# Minibinder variants against demethylmenaquinone methyltransferase

The target was demethylmenaquinone methyltransferase from Pseudomonadota.

Target sequence: MLDSTPKSHAALMDQTYRRQRLIYDLTRKYYLFGRDRLIADLNPKAGAHILEVACGTGRNLQVAARTYPHCAFYGLDISSEMLTSARAKLGTRVQLAQADACDFDAGQLFRRAEFDRIFISYGVSMIPDWQAALRMAYRHLTPGGSLHVVDFSDQSGWPRWFEAALNRWLQKFHVAPRRDLDRVLTRIAAPHGAKVTHRQLYRGYAQYGVIQKPRSERRPDAI

Starting binder: MSKEDVTEEDLDELYEELLELLDELIEYAEKVDKKEEKKYIESFKEKFKESRKMFAPFNPKEFLEALRAVFKAMLESALEELKEEEKKK

Predicted structure:
Amino acid sequence: MLDSTPKSHAALMDQTYRRQRLIYDLTRKYYLFGRDRLIADLNPKAGAHILEVACGTGRNLQVAARTYPHCAFYGLDISSEMLTSARAKLGTRVQLAQADACDFDAGQLFRRAEFDRIFISYGVSMIPDWQAALRMAYRHLTPGGSLHVVDFSDQSGWPRWFEAALNRWLQKFHVAPRRDLDRVLTRIAAPHGAKVTHRQLYRGYAQYGVIQKPRSERRPDAI
Amino acid sequence: MSKEDVTEEDLDELYEELLELLDELIEYAEKVDKKEEKKYIESFKEKFKESRKMFAPFNPKEFLEALRAVFKAMLESALEELKEEEKKK
């Protein structure tokens, strides 16, 4: 072929597979941290509709569905391989769809345009156009609904040797902690008068942000 | 009192497991004659040992379990790389 020194086909396939495996293991291991807090904070009413964006193998959805047995659950992920595992885990309890978090139409995917809660657990750090994903999620909220995000933060309260080791390791998997999550959530919320809260967890190991869409209004918007 | 708080036994278990992994890494680094890597791992091991008190103030067990999972993944990844190096010999 015309490449002067390509890696062998077998070596390239092995490297790609190993990277995908490691990203999968990382996602599994990290969503436990802060996940229980996020799920408890969802606090939906019975009958609420709850979506996880970038749901992976459905571990968070399984926990959430057990915690809120009277709610309806939905999940989307771009990886069909992850969703195969999620379908095996969740059965018909949760509606699942393959979709790009940055550009989806929930009405088409789930025959439902809006959700009372949307959450993203350790997905934002892996989505290159993560700001688009957050905007897309916000647009799918019902009035009075909320978007909840937990992800890696800046480790500001940890020793420098830990910060260095963790971030060196995360870089191997193209995981990028989004240090400006608070600013981006605030920017999304401002045109709508939505309320934002944001806090560091565990001295900056993780961060947790919430946008609450206004319940609605006597105030007519242009829209 | 919370059942979810970290105990000294929890920390003993974390340290026993991760120090065993670090010792295995040092052994393999020596087997494959990687002096600089061995030195780095020994330094990391000492910093880890010195940091024990820092983990006590992080009370929720789920945080300790997440931390264990992260370090374990990092160390096992490094160990796999050293074992692959040994196979080339």

Nothing was measured in a lab: all structures and outcomes were computed predictions.

## The hydrophobic face of helices 2 and 3

The first variant changed binder Glu62 to Leu and Met74 to Leu, both on helix 3. Here the mutations sharply lowered predicted binding, and the starting design remained the parent. Glu62 had only grazed target Phe33, whereas Met74 had rested against target Ala165 and Trp169. Branched leucine may have lacked methionine's reach, but the variant could not be placed reliably enough to tell.

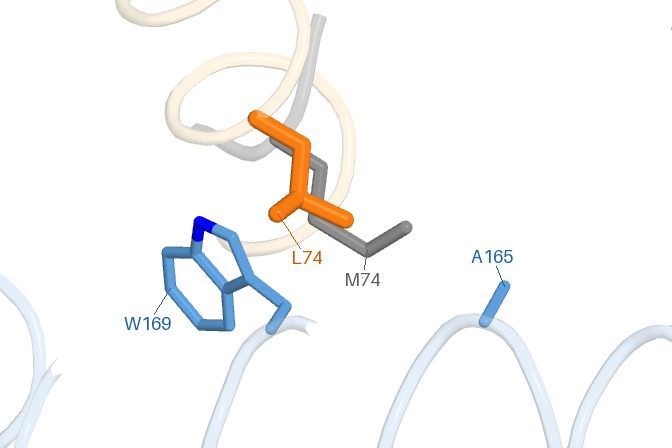
Met74 to Leu, overlaid on the parent's pose, with the old side chain gray, the new one orange, and target Ala165 and Trp169 blue. Only one of the repeated predictions is pictured each time, with dashes for its possible hydrogen bonds; a bond that most other predictions lack is treated as absent in the text.

Next came Phe44 to Leu on helix 2 and Ala66 to Val on helix 3. All told, this variant was predicted to bind much more strongly, and it became the parent. Leu44 kept target Trp161 but lost Ala165. Where Ala66 had touched only target Phe33, Val66 also reached Trp158, Tyr202 and Tyr205, suggesting that it filled an aromatic pocket better. The whole binder shifted too, and neither mutation was tested alone.

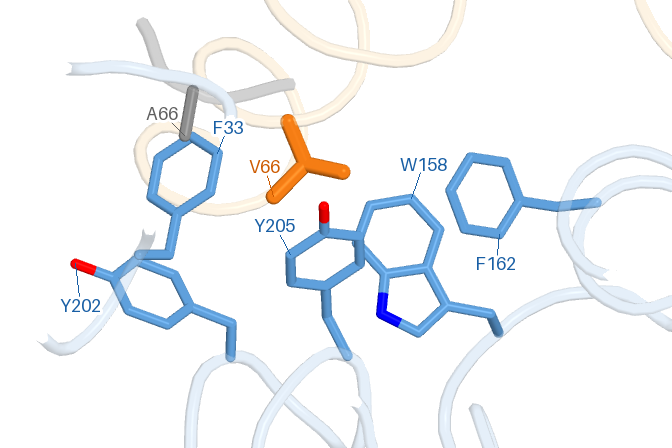
Ala66 to Val among target Phe33, Trp158, Phe162, Tyr202 and Tyr205.

## The edges of the interface

The verdict on Pro57 to Lys in helix 2, with Ala78 to Glu in helix 3, was improved predicted binding. Both were carried forward. Position 57 made no lasting contact before or after, while Glu78 formed a new salt bridge with target Lys172, a plausible source of the gain. Binder Phe55 also gained contact with target Trp158 and Trp161, and binder Glu62 paired with target Arg203.

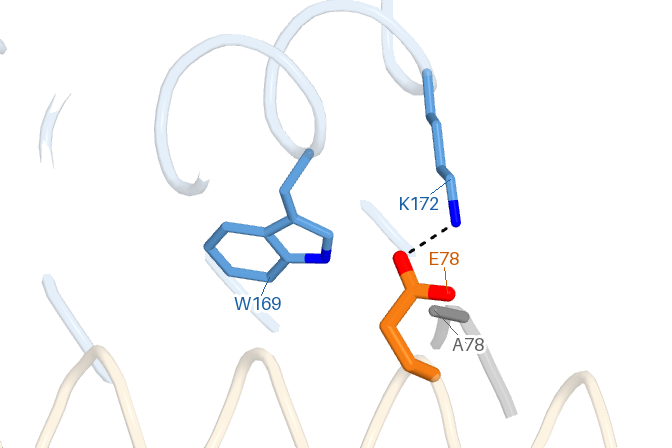
Ala78 to Glu beside target Trp169 and Lys172.

Ser51 to Val on helix 2 was combined with Glu65 to Ile on helix 3. Here modelled binding fell steeply, and the parent stayed. Ile65 kept target Phe33 and added Tyr202, but Val51, lacking a hydroxyl, lost serine's hydrogen bond and packing with target Trp161. Nearby binder Phe55 lost its contacts too, so loosening helix 2 probably outweighed the extra packing.

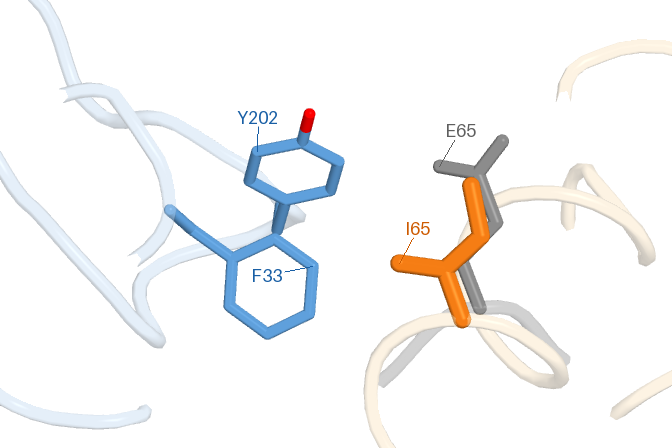
Glu65 to Ile beside target Phe33 and Tyr202.

## Around target Trp161 and Trp169

Another variant paired Phe48 to Trp on helix 2 with Phe71 to Val on helix 3. All told, it was expected to bind far more weakly and was dropped. Both phenylalanines had leaned on target Trp161. Trp48 still did, but the smaller Val71 touched target Phe162 instead, perhaps leaving Trp161 less well enclosed.

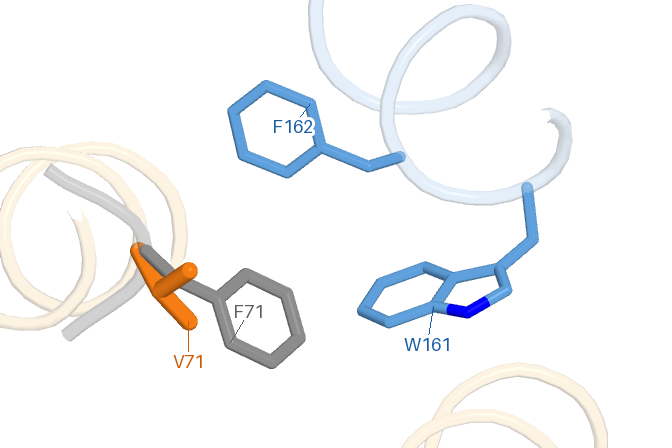
Phe71 to Val beside target Trp161 and Phe162.

The verdict on Phe55 to Arg in helix 2, with Phe71 to Tyr, was greatly reduced predicted binding, so neither was kept. Phe55 had covered target Trp158, Pro159 and Trp161, the last shared with binder Phe71. No dependable pose emerged, though burying a charge and a hydroxyl in this nonpolar patch could have been costly.

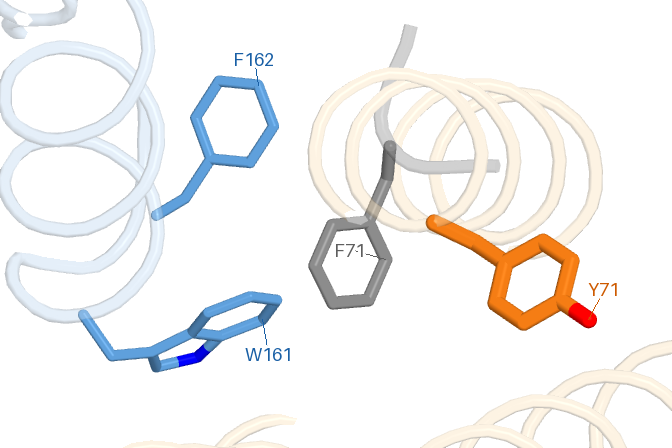
Phe71 to Tyr, overlaid on the parent's pose, near target Trp161 and Phe162.

Lys47 to Glu on helix 2 came with Met74 to Phe. Here the pair cut computed binding sharply and was discarded. Glu47 still lay against target Trp161 but lost a backbone hydrogen bond to it. Phe74 kept target Ala165 and Trp169 but missed Leu166, which methionine had reached in this parent. A rigid ring may have fitted less well than a flexible chain.

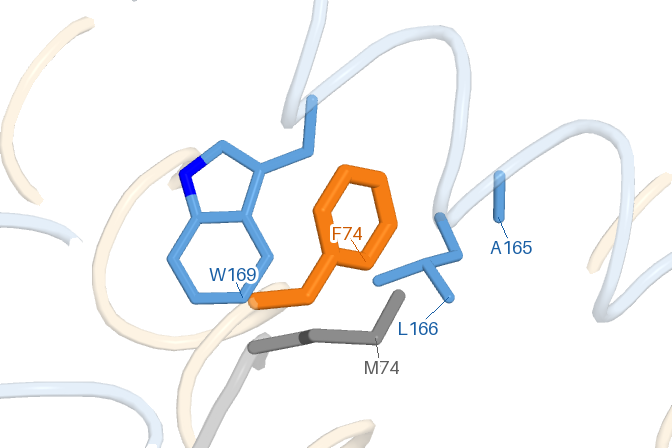
Met74 to Phe beside target Ala165, Leu166 and Trp169.

## The target loop at Arg203

Phe48 to Ile was tried with Phe63 to Asp, early in helix 3. All told, the variant was predicted to bind more weakly, and the parent stood. Ile48 maintained contact with target Trp161. Asp63 gave up target Trp158 and formed a salt bridge with target Arg203, while binder Glu62 lost its own. The new charge pair apparently just replaced an existing one.

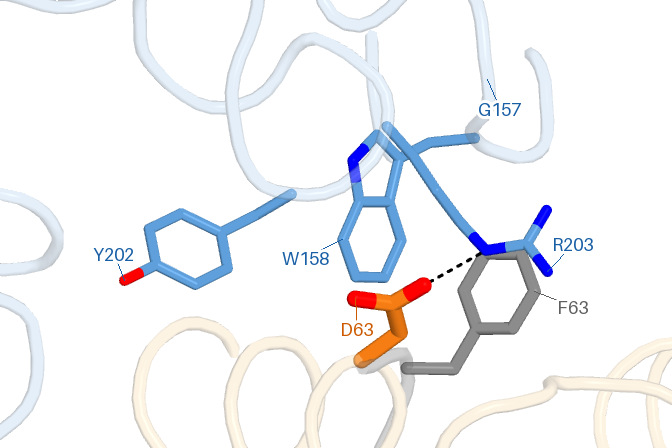
Phe63 to Asp near target Gly157, Trp158, Tyr202 and Arg203.

For Phe58 to His, in the loop before helix 3, together with Phe71 to Asn, the verdict was reduced predicted binding. Neither was retained. His58 preserved the backbone hydrogen bond to target Arg203, while Asn71 traded target Trp161 for Phe162, as valine had. New polar contacts, from binder Asn59 to target Arg203 and binder Glu76 to target Lys29, seemingly did not compensate.

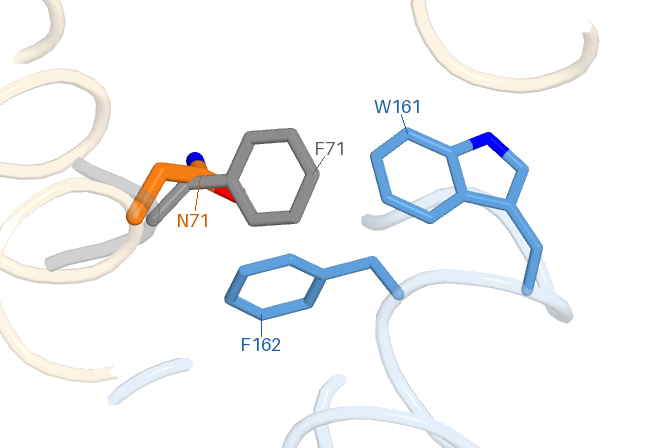
Phe71 to Asn beside target Trp161 and Phe162.

## The middle of helix 3

The next variant carried Tyr40 to Ile on helix 2 and Val70 to Arg on helix 3. Here predicted binding dropped heavily, leaving the parent in place. Tyr40 had lain along target Arg168, and Val70 against target Phe33 and Tyr205. A long, charged arginine probably suited that aromatic site poorly, but the pose was too uncertain to show it.

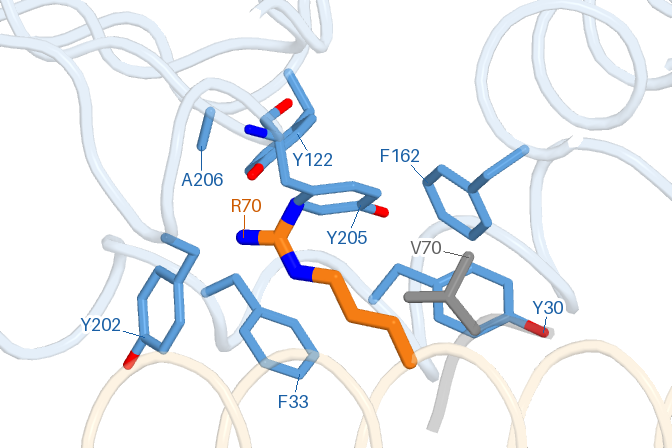
Val70 to Arg, overlaid on the parent's pose, among target Tyr30, Phe33, Phe162, Tyr202 and Tyr205.

Glu65 to Asp was then paired with Met74 to Phe. All told, this variant bound much more weakly in the prediction and was set aside. The shorter Asp65 left target Phe33 and only brushed Leu32, while Phe74 again missed target Leu166. Two large losses with different partners cast suspicion on Phe74 without isolating it.

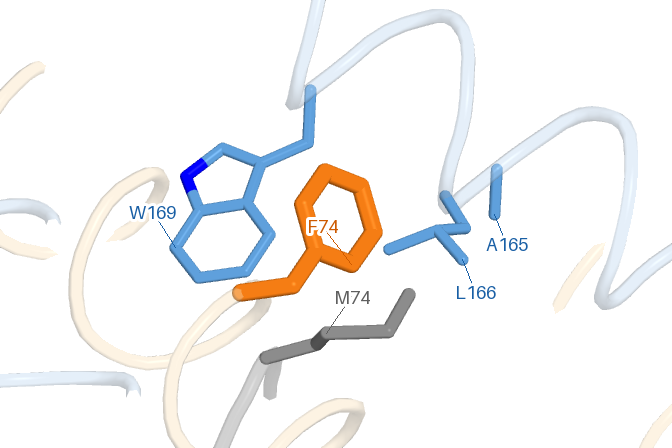
Met74 to Phe with target Ala165, Leu166 and Trp169.

The verdict on Val66 to Tyr with Phe71 to Ile was a large fall in computed binding, and the parent was kept. Of valine's aromatic neighbours, Tyr66 retained only target Phe33, suggesting it was too big for the pocket. Ile71 exchanged target Trp161 for Phe162, like the other smaller replacements.

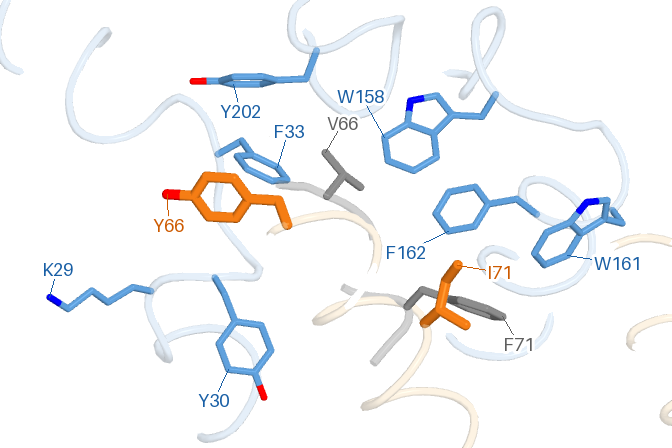
Val66 to Tyr and Phe71 to Ile near target Phe33, Trp158, Trp161, Phe162 and Tyr202.

## The target loops at Trp158 and Tyr202

Phe63 to Asn was combined with Ala69 to Val, both on helix 3. Here the mutations raised predicted binding, giving a new parent. Asn63 stayed against target Arg203 but released Trp158, while Val69 kept target Phe33 and added Tyr30. Binder Leu67 and Val70 gained target Phe162, and binder Phe58 took up target Trp158, although helix 2 lost some packing. Closer seating of helix 3 may explain the gain.

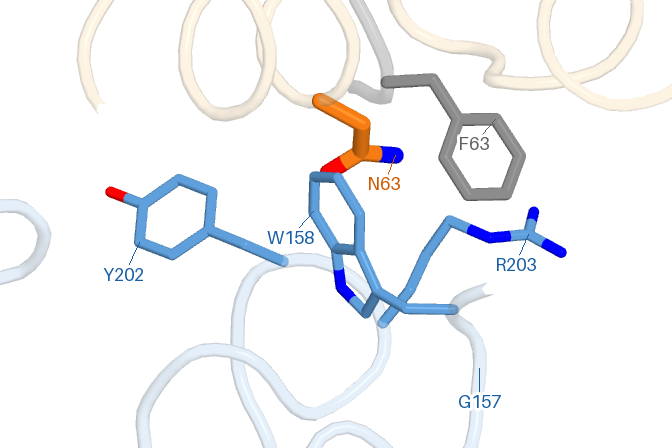
Phe63 to Asn near target Gly157, Trp158, Tyr202 and Arg203.

On helix 2, Lys47 to Leu came with Met54 to Arg. All told, the variant was predicted to bind about as well as the parent and was not adopted. Leu47 preserved both the packing and the backbone hydrogen bond with target Trp161. Arg54 still touched target Pro159 and added hydrogen bonds to the target backbone at Gly157 and Trp158, which may merely have replaced bonds to water.

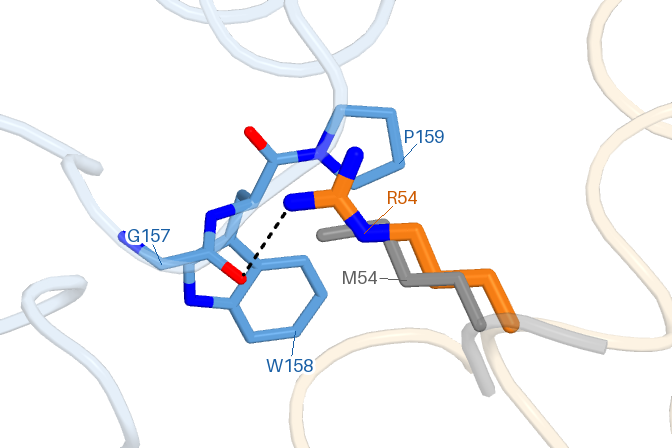
Met54 to Arg beside target Gly157, Trp158 and Pro159.

The verdict on Phe48 to Leu with Glu62 to Ile was essentially unchanged predicted binding, so the parent stayed. Leu48 still met target Trp161 and Ile62 still met target Tyr202, suggesting that these contacts needed neither a ring at 48 nor a charge at 62.

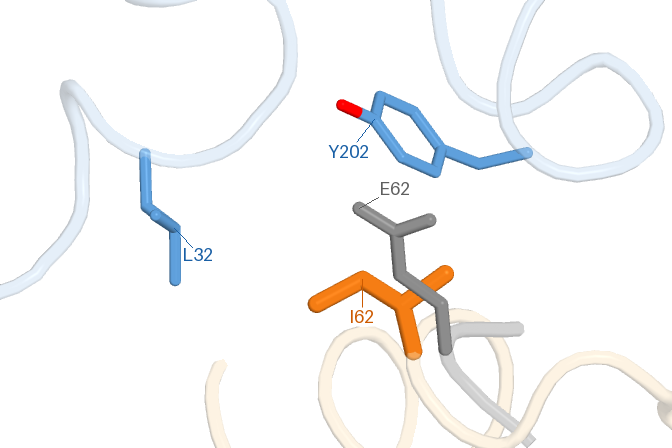
Glu62 to Ile beside target Leu32 and Tyr202.

## The whole interface

The best design carried Phe44 to Leu, Pro57 to Lys, Phe63 to Asn, Ala66 to Val, Ala69 to Val and Ala78 to Glu. It was predicted to bind far more strongly than the start, with a confidently modelled interface.

Best design: MSKEDVTEEDLDELYEELLELLDELIEYAEKVDKKEEKKYIESLKEKFKESRKMFAKFNPKENLEVLRVVFKAMLESELEELKEEEKKK

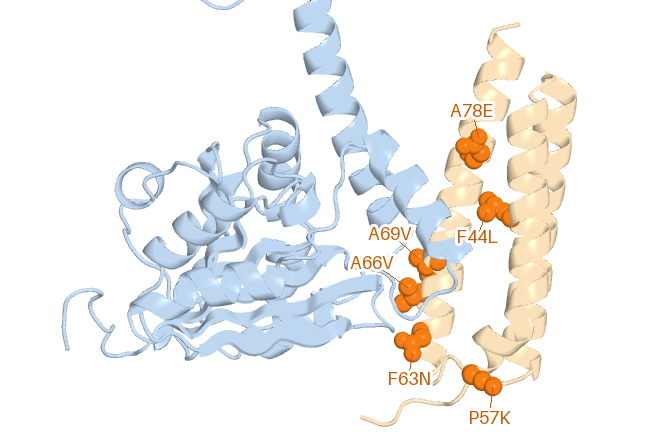
The final complex, with the target pale blue, the binder pale orange and side chains that differ from the start as orange spheres.

Because mutations came in pairs, preferences at single positions remained inferences. On binder helix 3, the predictions favored compact valines at 66, 69 and 70 against the aromatic surface around target Phe33, and a flexible Met74 reaching target Leu166 and Trp169. Around target Trp161, they favored the binder's Phe55 and Phe71 rings and its hydrogen-bonding Ser51. At the edge, they favored binder Glu78 opposite target Lys172.

Binder positions 47, 48, 54, 62 and 63 tolerated some replacements. The predictions disfavored variants with tyrosine at 66, arginine at 55 or 70, valine at 51, leucine or phenylalanine at 74, or any tested substitute for Phe71.